# Side-chain changes in a minibinder against a Penaeus DUF7153 protein

The target was the DUF7153 domain-containing protein from Penaeus, possibly a single domain of it.

Target sequence: MDKDRQKVVATWIGRMEGVNHKNVKKAQKDLTKEVKSIVPSAGTLYGICENFDTYQHGGLFPLLHLSEDSGVVNKLLNTDSFLDSDVLGPGNMVDQGVFEEVACITPQIEGSGTTNSVIAVSAFKSIETSPNAKLIKEWKQWTGARAFLQDIVMAGLECTKIRFLVRVAPTEEPEGFYYMLTTEVPIREPSDEGLFVDTLQRFRVERWFGYNTIYRKIG

Starting minibinder: VRERRRRKIERFFERLERLDDLSDEELDDYFDDFIEDFFDDDDDDDDFALYLELMQAFIKKRRRR

A model of the two together, with the target as the first chain:
Amino acid sequence: MDKDRQKVVATWIGRMEGVNHKNVKKAQKDLTKEVKSIVPSAGTLYGICENFDTYQHGGLFPLLHLSEDSGVVNKLLNTDSFLDSDVLGPGNMVDQGVFEEVACITPQIEGSGTTNSVIAVSAFKSIETSPNAKLIKEWKQWTGARAFLQDIVMAGLECTKIRFLVRVAPTEEPEGFYYMLTTEVPIREPSDEGLFVDTLQRFRVERWFGYNTIYRKIG
Amino acid sequence: VRERRRRKIERFFERLERLDDLSDEELDDYFDDFIEDFFDDDDDDDDFALYLELMQAFIKKRRRR
């Protein structure tokens, strides 16, 4: 089978200097305005759902932009013109890469369409300089996907889409995230987002690696 | 084809439905045991999708009182 796998451009964006628990909401709002002028319009901009005060894992990348648009993907692959931290000035972090979807699991769920979804993103750096075929094959085990999904369902939430993705560009010295697990949960009741955040925070306590964050669509 | 694996997943949930009065802790144990026994390094994404669909339906039914 030789079909091209779906590719996604992921851009993690954060501002580290001058941000603390007192100004984090304003800082994120200000950063959002700057970012909308530099990320492609084709795609979705996400903002972090959880409070900045989850210091161990919190707030490094309050913004995430995901684009599946083939024009956006191909431009980066052809020009190698990835964004870096300089685009937003000193004290900012930007990690951008093209990821290839290795797996996409879409449980059949009865429900009407346009529900706001929250997405959990688990992003992992590579210990090695290149993708590891065994890790790619066994992604459900080492990412914690099975345990996390069980916790989501036991909390009464629904998962509509799980994706495992692997960075394919840039390849030569990846300083950024190399593997990404995404989990989409529709928000059907007012309490669902809080339950999802609580579930992820308990999951984080049990796992020591990976950047695990919950995002909401903001643009 | 994979009808035998699909039927194992379906029968697991059929058995759970017959076991009334399970606590959440007991359900977690049943799910953990099934995942450990049934899913391995080479597990099929379609089987995992079916498992997740059935687990979601089961929990929704249980919480509807």

All structures and effects on binding described here came from computational prediction, and none was measured in a laboratory.

1. The first candidate combined I35M, D42F and F48G. In the binder, Ile35 of helix 2 grazed the target's Arg146 and Gln150, loop residue Asp42 formed a salt bridge with Lys137, and Phe48 of helix 3 packed against Ile105, Lys140, Arg146 and Leu149. The predicted verdict was an impaired binder, and the starting design remained the running best. Met35 packed on Arg146, but Phe42 only brushed Lys140, Gly48 barely reached Ile105, and the binder's Asp43 and Asp45 lost their salt bridges. Removing both an aromatic anchor and charge pairing probably outweighed the new contacts, though no single change could be blamed.

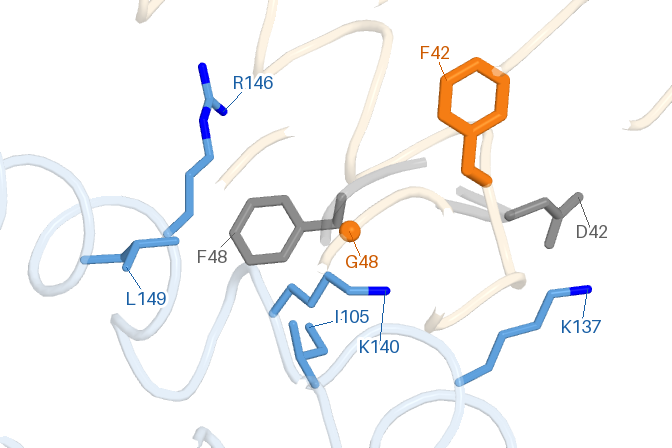
F48G and D42F beside target residues Ile105, Lys137, Lys140, Arg146 and Leu149, with old side chains gray, new ones orange and the target's residues blue. These views use one predicted model apiece and draw its polar contacts as dashes; some don't hold up in repeat predictions, and the text doesn't count them.

2. The change D24A shortened an aspartate in helix 2 that rested on the target's Met154. Under D24A, the modelled interface became neither stronger nor weaker, and the change was not kept. Ala24 scarcely touched Met154, suggesting that the original contact had contributed little.

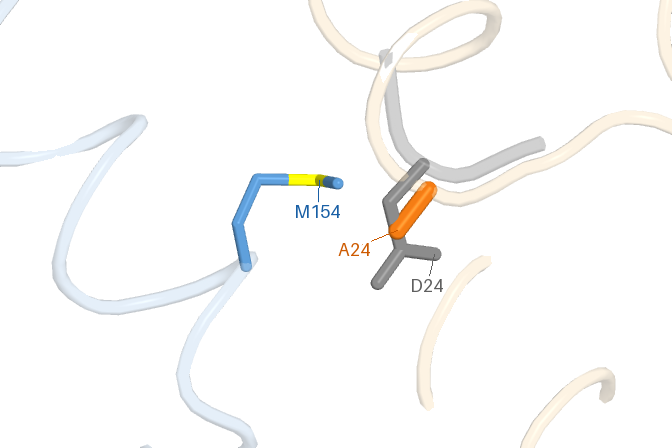
D24A beside the target's Met154.

3. The change D28N removed the charge from a helix 2 residue that hydrogen-bonded to the target's Gln150. With D28N introduced, the predicted affinity rose, and this candidate became the running best. Asn28 kept the hydrogen bond and packed on Met154, as did the binder's Leu27, although the binder's Glu53 lost a hydrogen bond to the backbone of Gln108. A neutral amide plausibly suited a site beside a hydrophobic methionine and near the target's acidic Asp151.

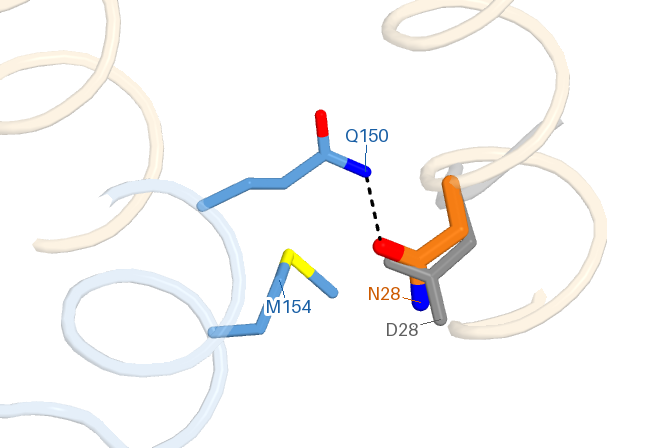
D28N with the target's Gln150 and Met154.

4. The change L27A trimmed the helix 2 leucine that now lay against the target's Met154. Through this change the computed affinity fell sharply, and the leucine was retained. The complex could no longer be placed with confidence. Leu27 may have covered Met154 or supported the binder's own fold, but one contact hardly explained so large a loss.

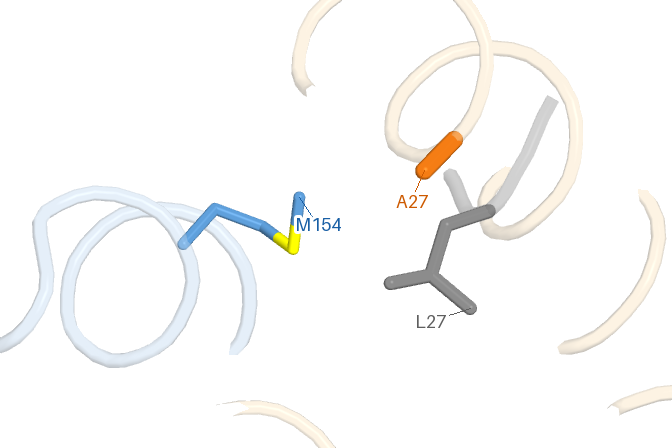
L27A beside the target's Met154.

5. This candidate carried D42S, D45W and L52K. The binder's Asp42 paired with Lys137; in helix 3, Asp45 paired with Lys140 and touched Ile105, while Leu52 packed on Pro107 and Leu149. Predicted binding of the mutant was greatly diminished, and it was discarded. No reliable arrangement of the complex emerged. The changes removed the acidic partners of the lysines and put a charge against a hydrophobic patch, and either could have been responsible.

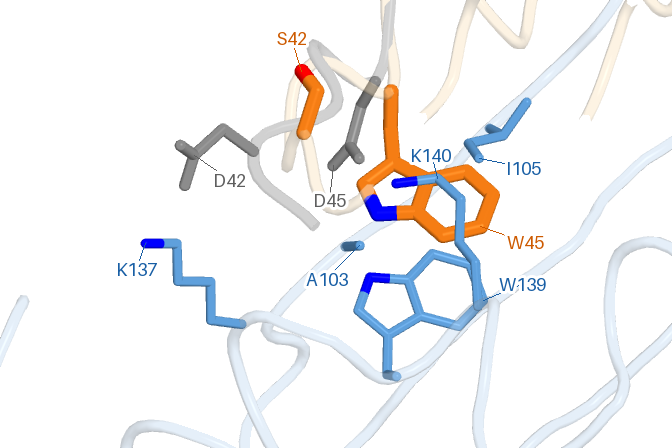
D45W and D42S, laid onto the earlier design's pose, with the target's Ala103, Ile105, Lys137, Trp139 and Lys140.

6. The change A49L enlarged a helix 3 residue that barely reached the target's Ile105 and Pro107. Relative to the running best, it strengthened the predicted association and was carried forward. Leu49 packed on both residues, the binder's Phe39 met Arg146, and Glu53 regained its hydrogen bond to the Gln108 backbone. The larger side chain probably filled space over a nonpolar surface that alanine had left uncovered.

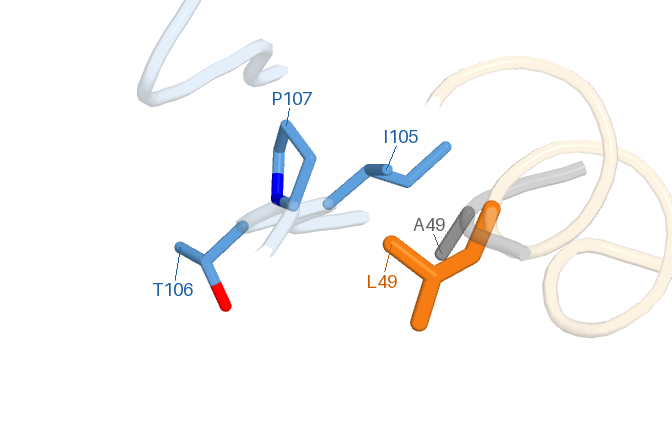
A49L with the target's Ile105, Thr106 and Pro107.

7. Next came D40A, F48W and K60R together. The binder's Asp40, in the loop, grazed Arg146; Phe48 sat among Ile105, Lys140, Arg146 and Leu149; and Lys60 of helix 3 lightly touched Glu110 and Glu158. The predicted verdict was an equivalent binder, so none of these changes was adopted here. Trp48 additionally reached Trp139 and Ala145, and Arg60 formed a salt bridge with Glu158. However, Ala40 made no lasting contact, and the binder's Asp41 and Asp42 lost packing on Glu138 and Lys137. Gains and losses may have cancelled.

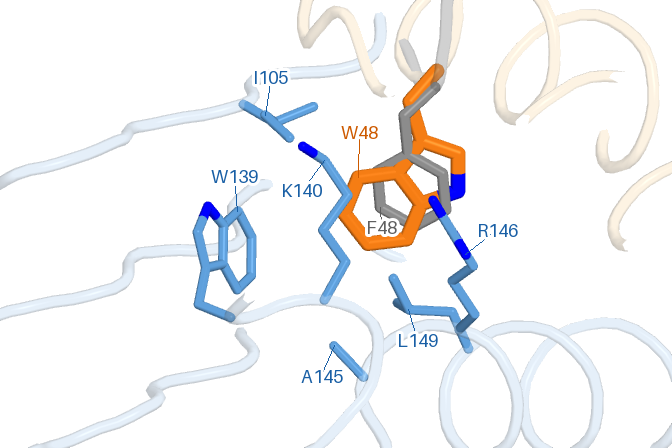
F48W among the target's Ile105, Trp139, Lys140, Ala145, Arg146 and Leu149.

8. The change E53V replaced a helix 3 glutamate that packed on the target's Pro107 and Gln108 and hydrogen-bonded to the backbone of Gln108. Under E53V, the modelled interface became much weaker, and the glutamate stayed. Val53 touched only Pro107. Valine cannot make that hydrogen bond and is less favorable in a helix. Since the D28N candidate had improved despite losing the same bond, lost reach and helical stability may also have mattered.

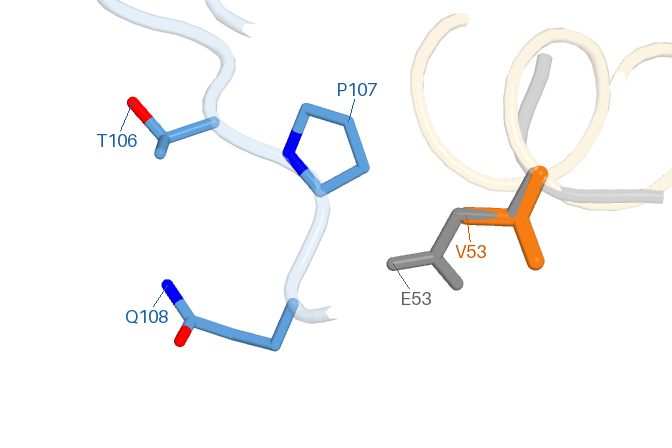
E53V with the target's Thr106, Pro107 and Gln108.

9. The change F31W enlarged the helix 2 ring that packed on the target's Gln150 and Met154. With F31W introduced, the predicted affinity fell, and phenylalanine was kept. Trp31 preserved those contacts and added Val153, so the contacts alone did not explain the decline. The bulkier ring may have fitted less comfortably.

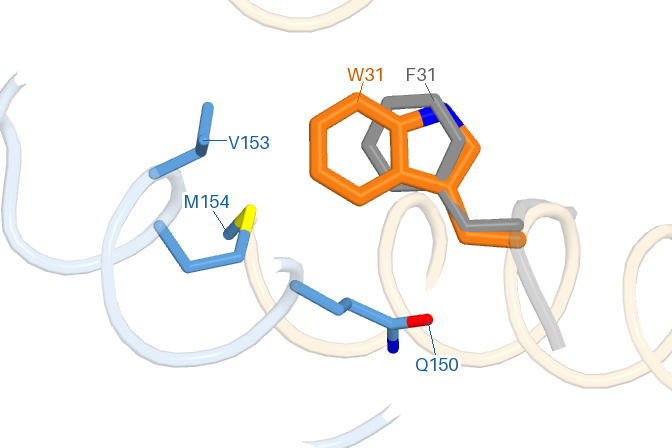
F31W with the target's Gln150, Val153 and Met154.

10. The change D24T placed a neutral, branched side chain where the binder's Asp24 rested on Met154. The computed affinity held steady through this change, leaving the running best as it was. Like alanine earlier, Thr24 only skimmed Met154, consistent with a peripheral position.

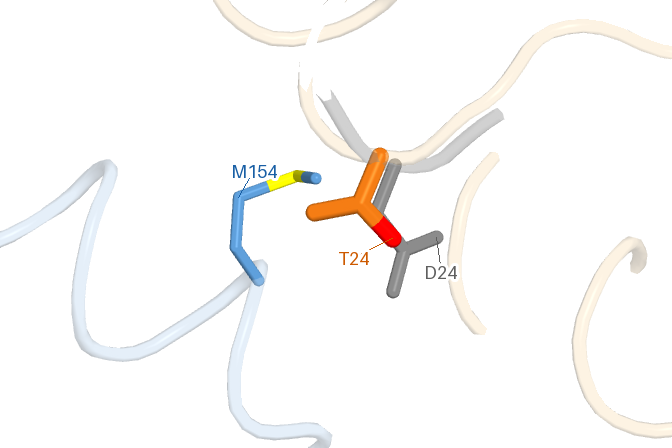
D24T beside the target's Met154.

11. This candidate combined D32S, I59M and K60R. The binder's Asp32, in helix 2, hydrogen-bonded to Gln150; in helix 3, Ile59 packed on Val153 and Met154, and Lys60 grazed Glu110 and Glu158. Predicted binding of the mutant was enhanced, and all three changes entered the running best. Ser32 and Met59 kept their predecessors' contacts, while Arg60 formed salt bridges with both glutamates. The binder's Arg63 also paired with Glu158, and Asn28 gained a backbone hydrogen bond to Gln150. Better charge pairing was a plausible cause, but K60R was never tested alone and had appeared in an earlier candidate without net gain.

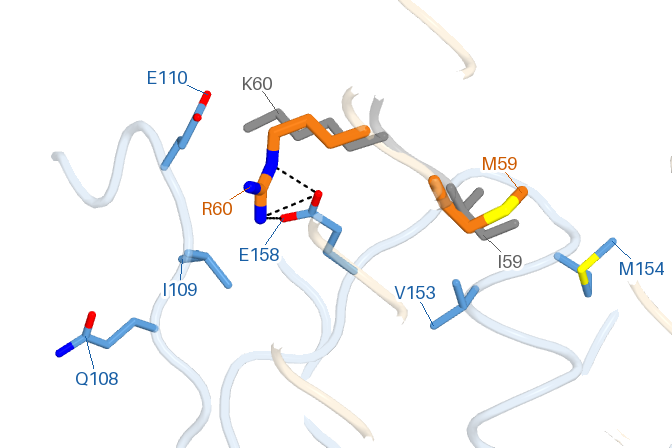
K60R and I59M with target residues including Glu110, Val153, Met154 and Glu158.

12. The changes F31Y, F48W and E53D were made together. The binder's Phe31 lay on Gln150 and Met154, Phe48 occupied its site between Ile105 and Arg146, and Glu53 touched Pro107 and bonded to the Gln108 backbone. Relative to the running best, the changes greatly weakened the predicted association and were dropped. The model found no convincing placement for the binder. Because Trp48 had been accommodated in another combination, suspicion fell more on the added hydroxyl of Tyr31 or the shorter reach of Asp53, although neither was isolated.

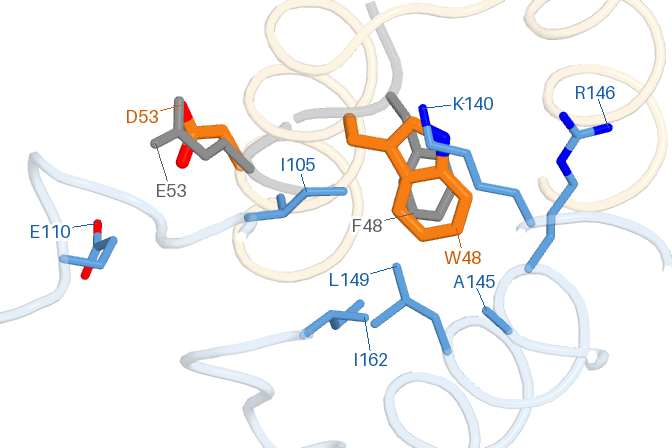
F48W and E53D with target residues including Ile105, Glu110, Lys140, Arg146 and Leu149.

13. The change L52I reshaped the helix 3 side chain that packed on the target's Pro107 and Leu149. The predicted verdict was an equivalent binder, and leucine remained. Ile52 kept both contacts, while the binder's Phe48 reached Ile162 and Met55 reached Leu149. This patch apparently accepted either of these similarly sized hydrophobic residues.

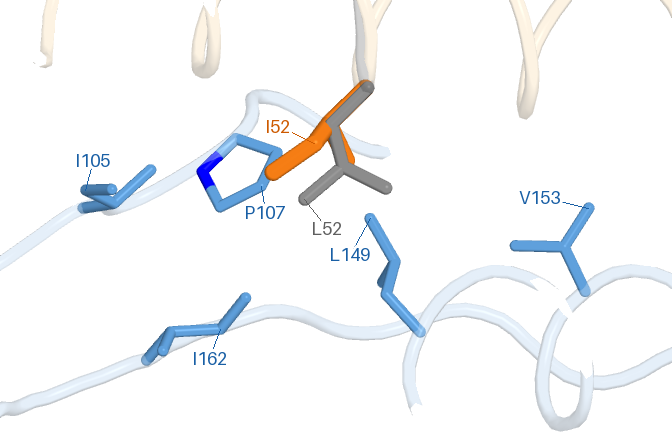
L52I with the target's Ile105, Pro107, Leu149, Val153 and Ile162.

14. The change D24A was revisited in the running best, where the binder's Asp24 now only brushed Met154. Under D24A, the modelled interface again became neither stronger nor weaker, and the change was set aside. Ala24 made the same faint contact, further evidence that little depended on this side chain.

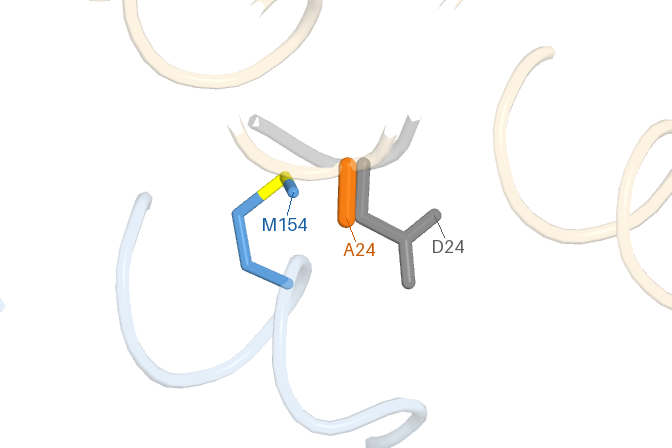
D24A beside the target's Met154.

15. The change Y30R replaced a helix 2 tyrosine that had no persistent contact with the target. With Y30R introduced, the predicted affinity held steady, and the tyrosine was left in place. Arg30 also stayed clear of the target, which probably explained why the added charge made little difference.

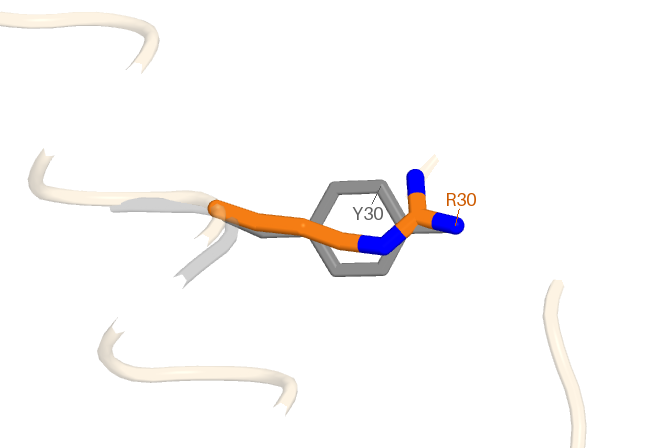
Y30R, with no target residue close enough to be drawn.

16. This candidate carried F48V, M55E and R63V, all in helix 3. The binder's Phe48 packed on Ile105, Lys140, Arg146 and Leu149, Met55 lay on Gln150 and Val153, and Arg63 touched Gly156 and paired with Glu158. Through these changes the computed affinity fell steeply, and they were rejected. No dependable model of the complex resulted. A smaller anchor, a charge beside Val153 and the removal of a salt bridge could each have contributed.

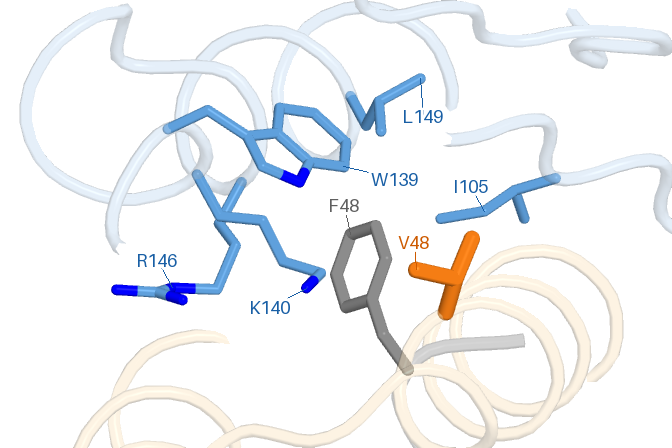
F48V, laid onto the earlier design's pose, with the target's Ile105, Trp139, Lys140, Arg146 and Leu149.

The best design overall was candidate 11, which carried D28N, D32S, A49L, I59M and K60R. It was predicted to bind far better than the starting design, and its interface was modelled with confidence.

Final minibinder: VRERRRRKIERFFERLERLDDLSDEELNDYFSDFIEDFFDDDDDDDDFLLYLELMQAFMRKRRRR

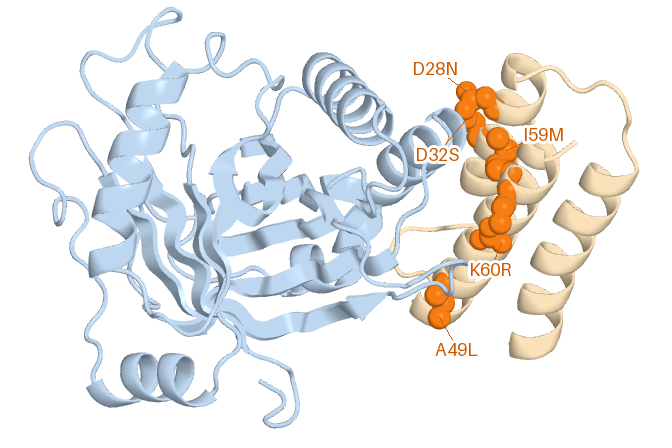
The whole final complex, with the target pale blue, the binder pale orange and side chains that differ from the start as orange spheres.

The predictions favored hydrophobic coverage of the target's Ile105, Pro107 and Leu149, supplied by an aromatic residue at binder position 48, leucine at 49, and leucine or isoleucine at 52. Around the target's Gln150, Val153 and Met154, they favored Leu27 and Phe31 in the binder, with neutral hydrogen-bonding Asn28; Ser32, Met55 and Met59 completed this surface, though their individual worth was not established. The binder's Glu53 was preferred for reaching the Gln108 backbone. Complementary charges flanked this core in the best model: the binder's Asp42, Asp43 and Asp45 faced Lys137, Arg146 and Lys140, while Arg60, Arg63 and Arg64 faced Glu110 and Glu158. Binder positions 24 and 30 tolerated the changes tried. The predictions argued against alanine at 27, tryptophan at 31 and valine at 53, and, on the weaker evidence of combined changes, against small residues at 48, charges at 52 or 55, and removal of the flanking salt bridges.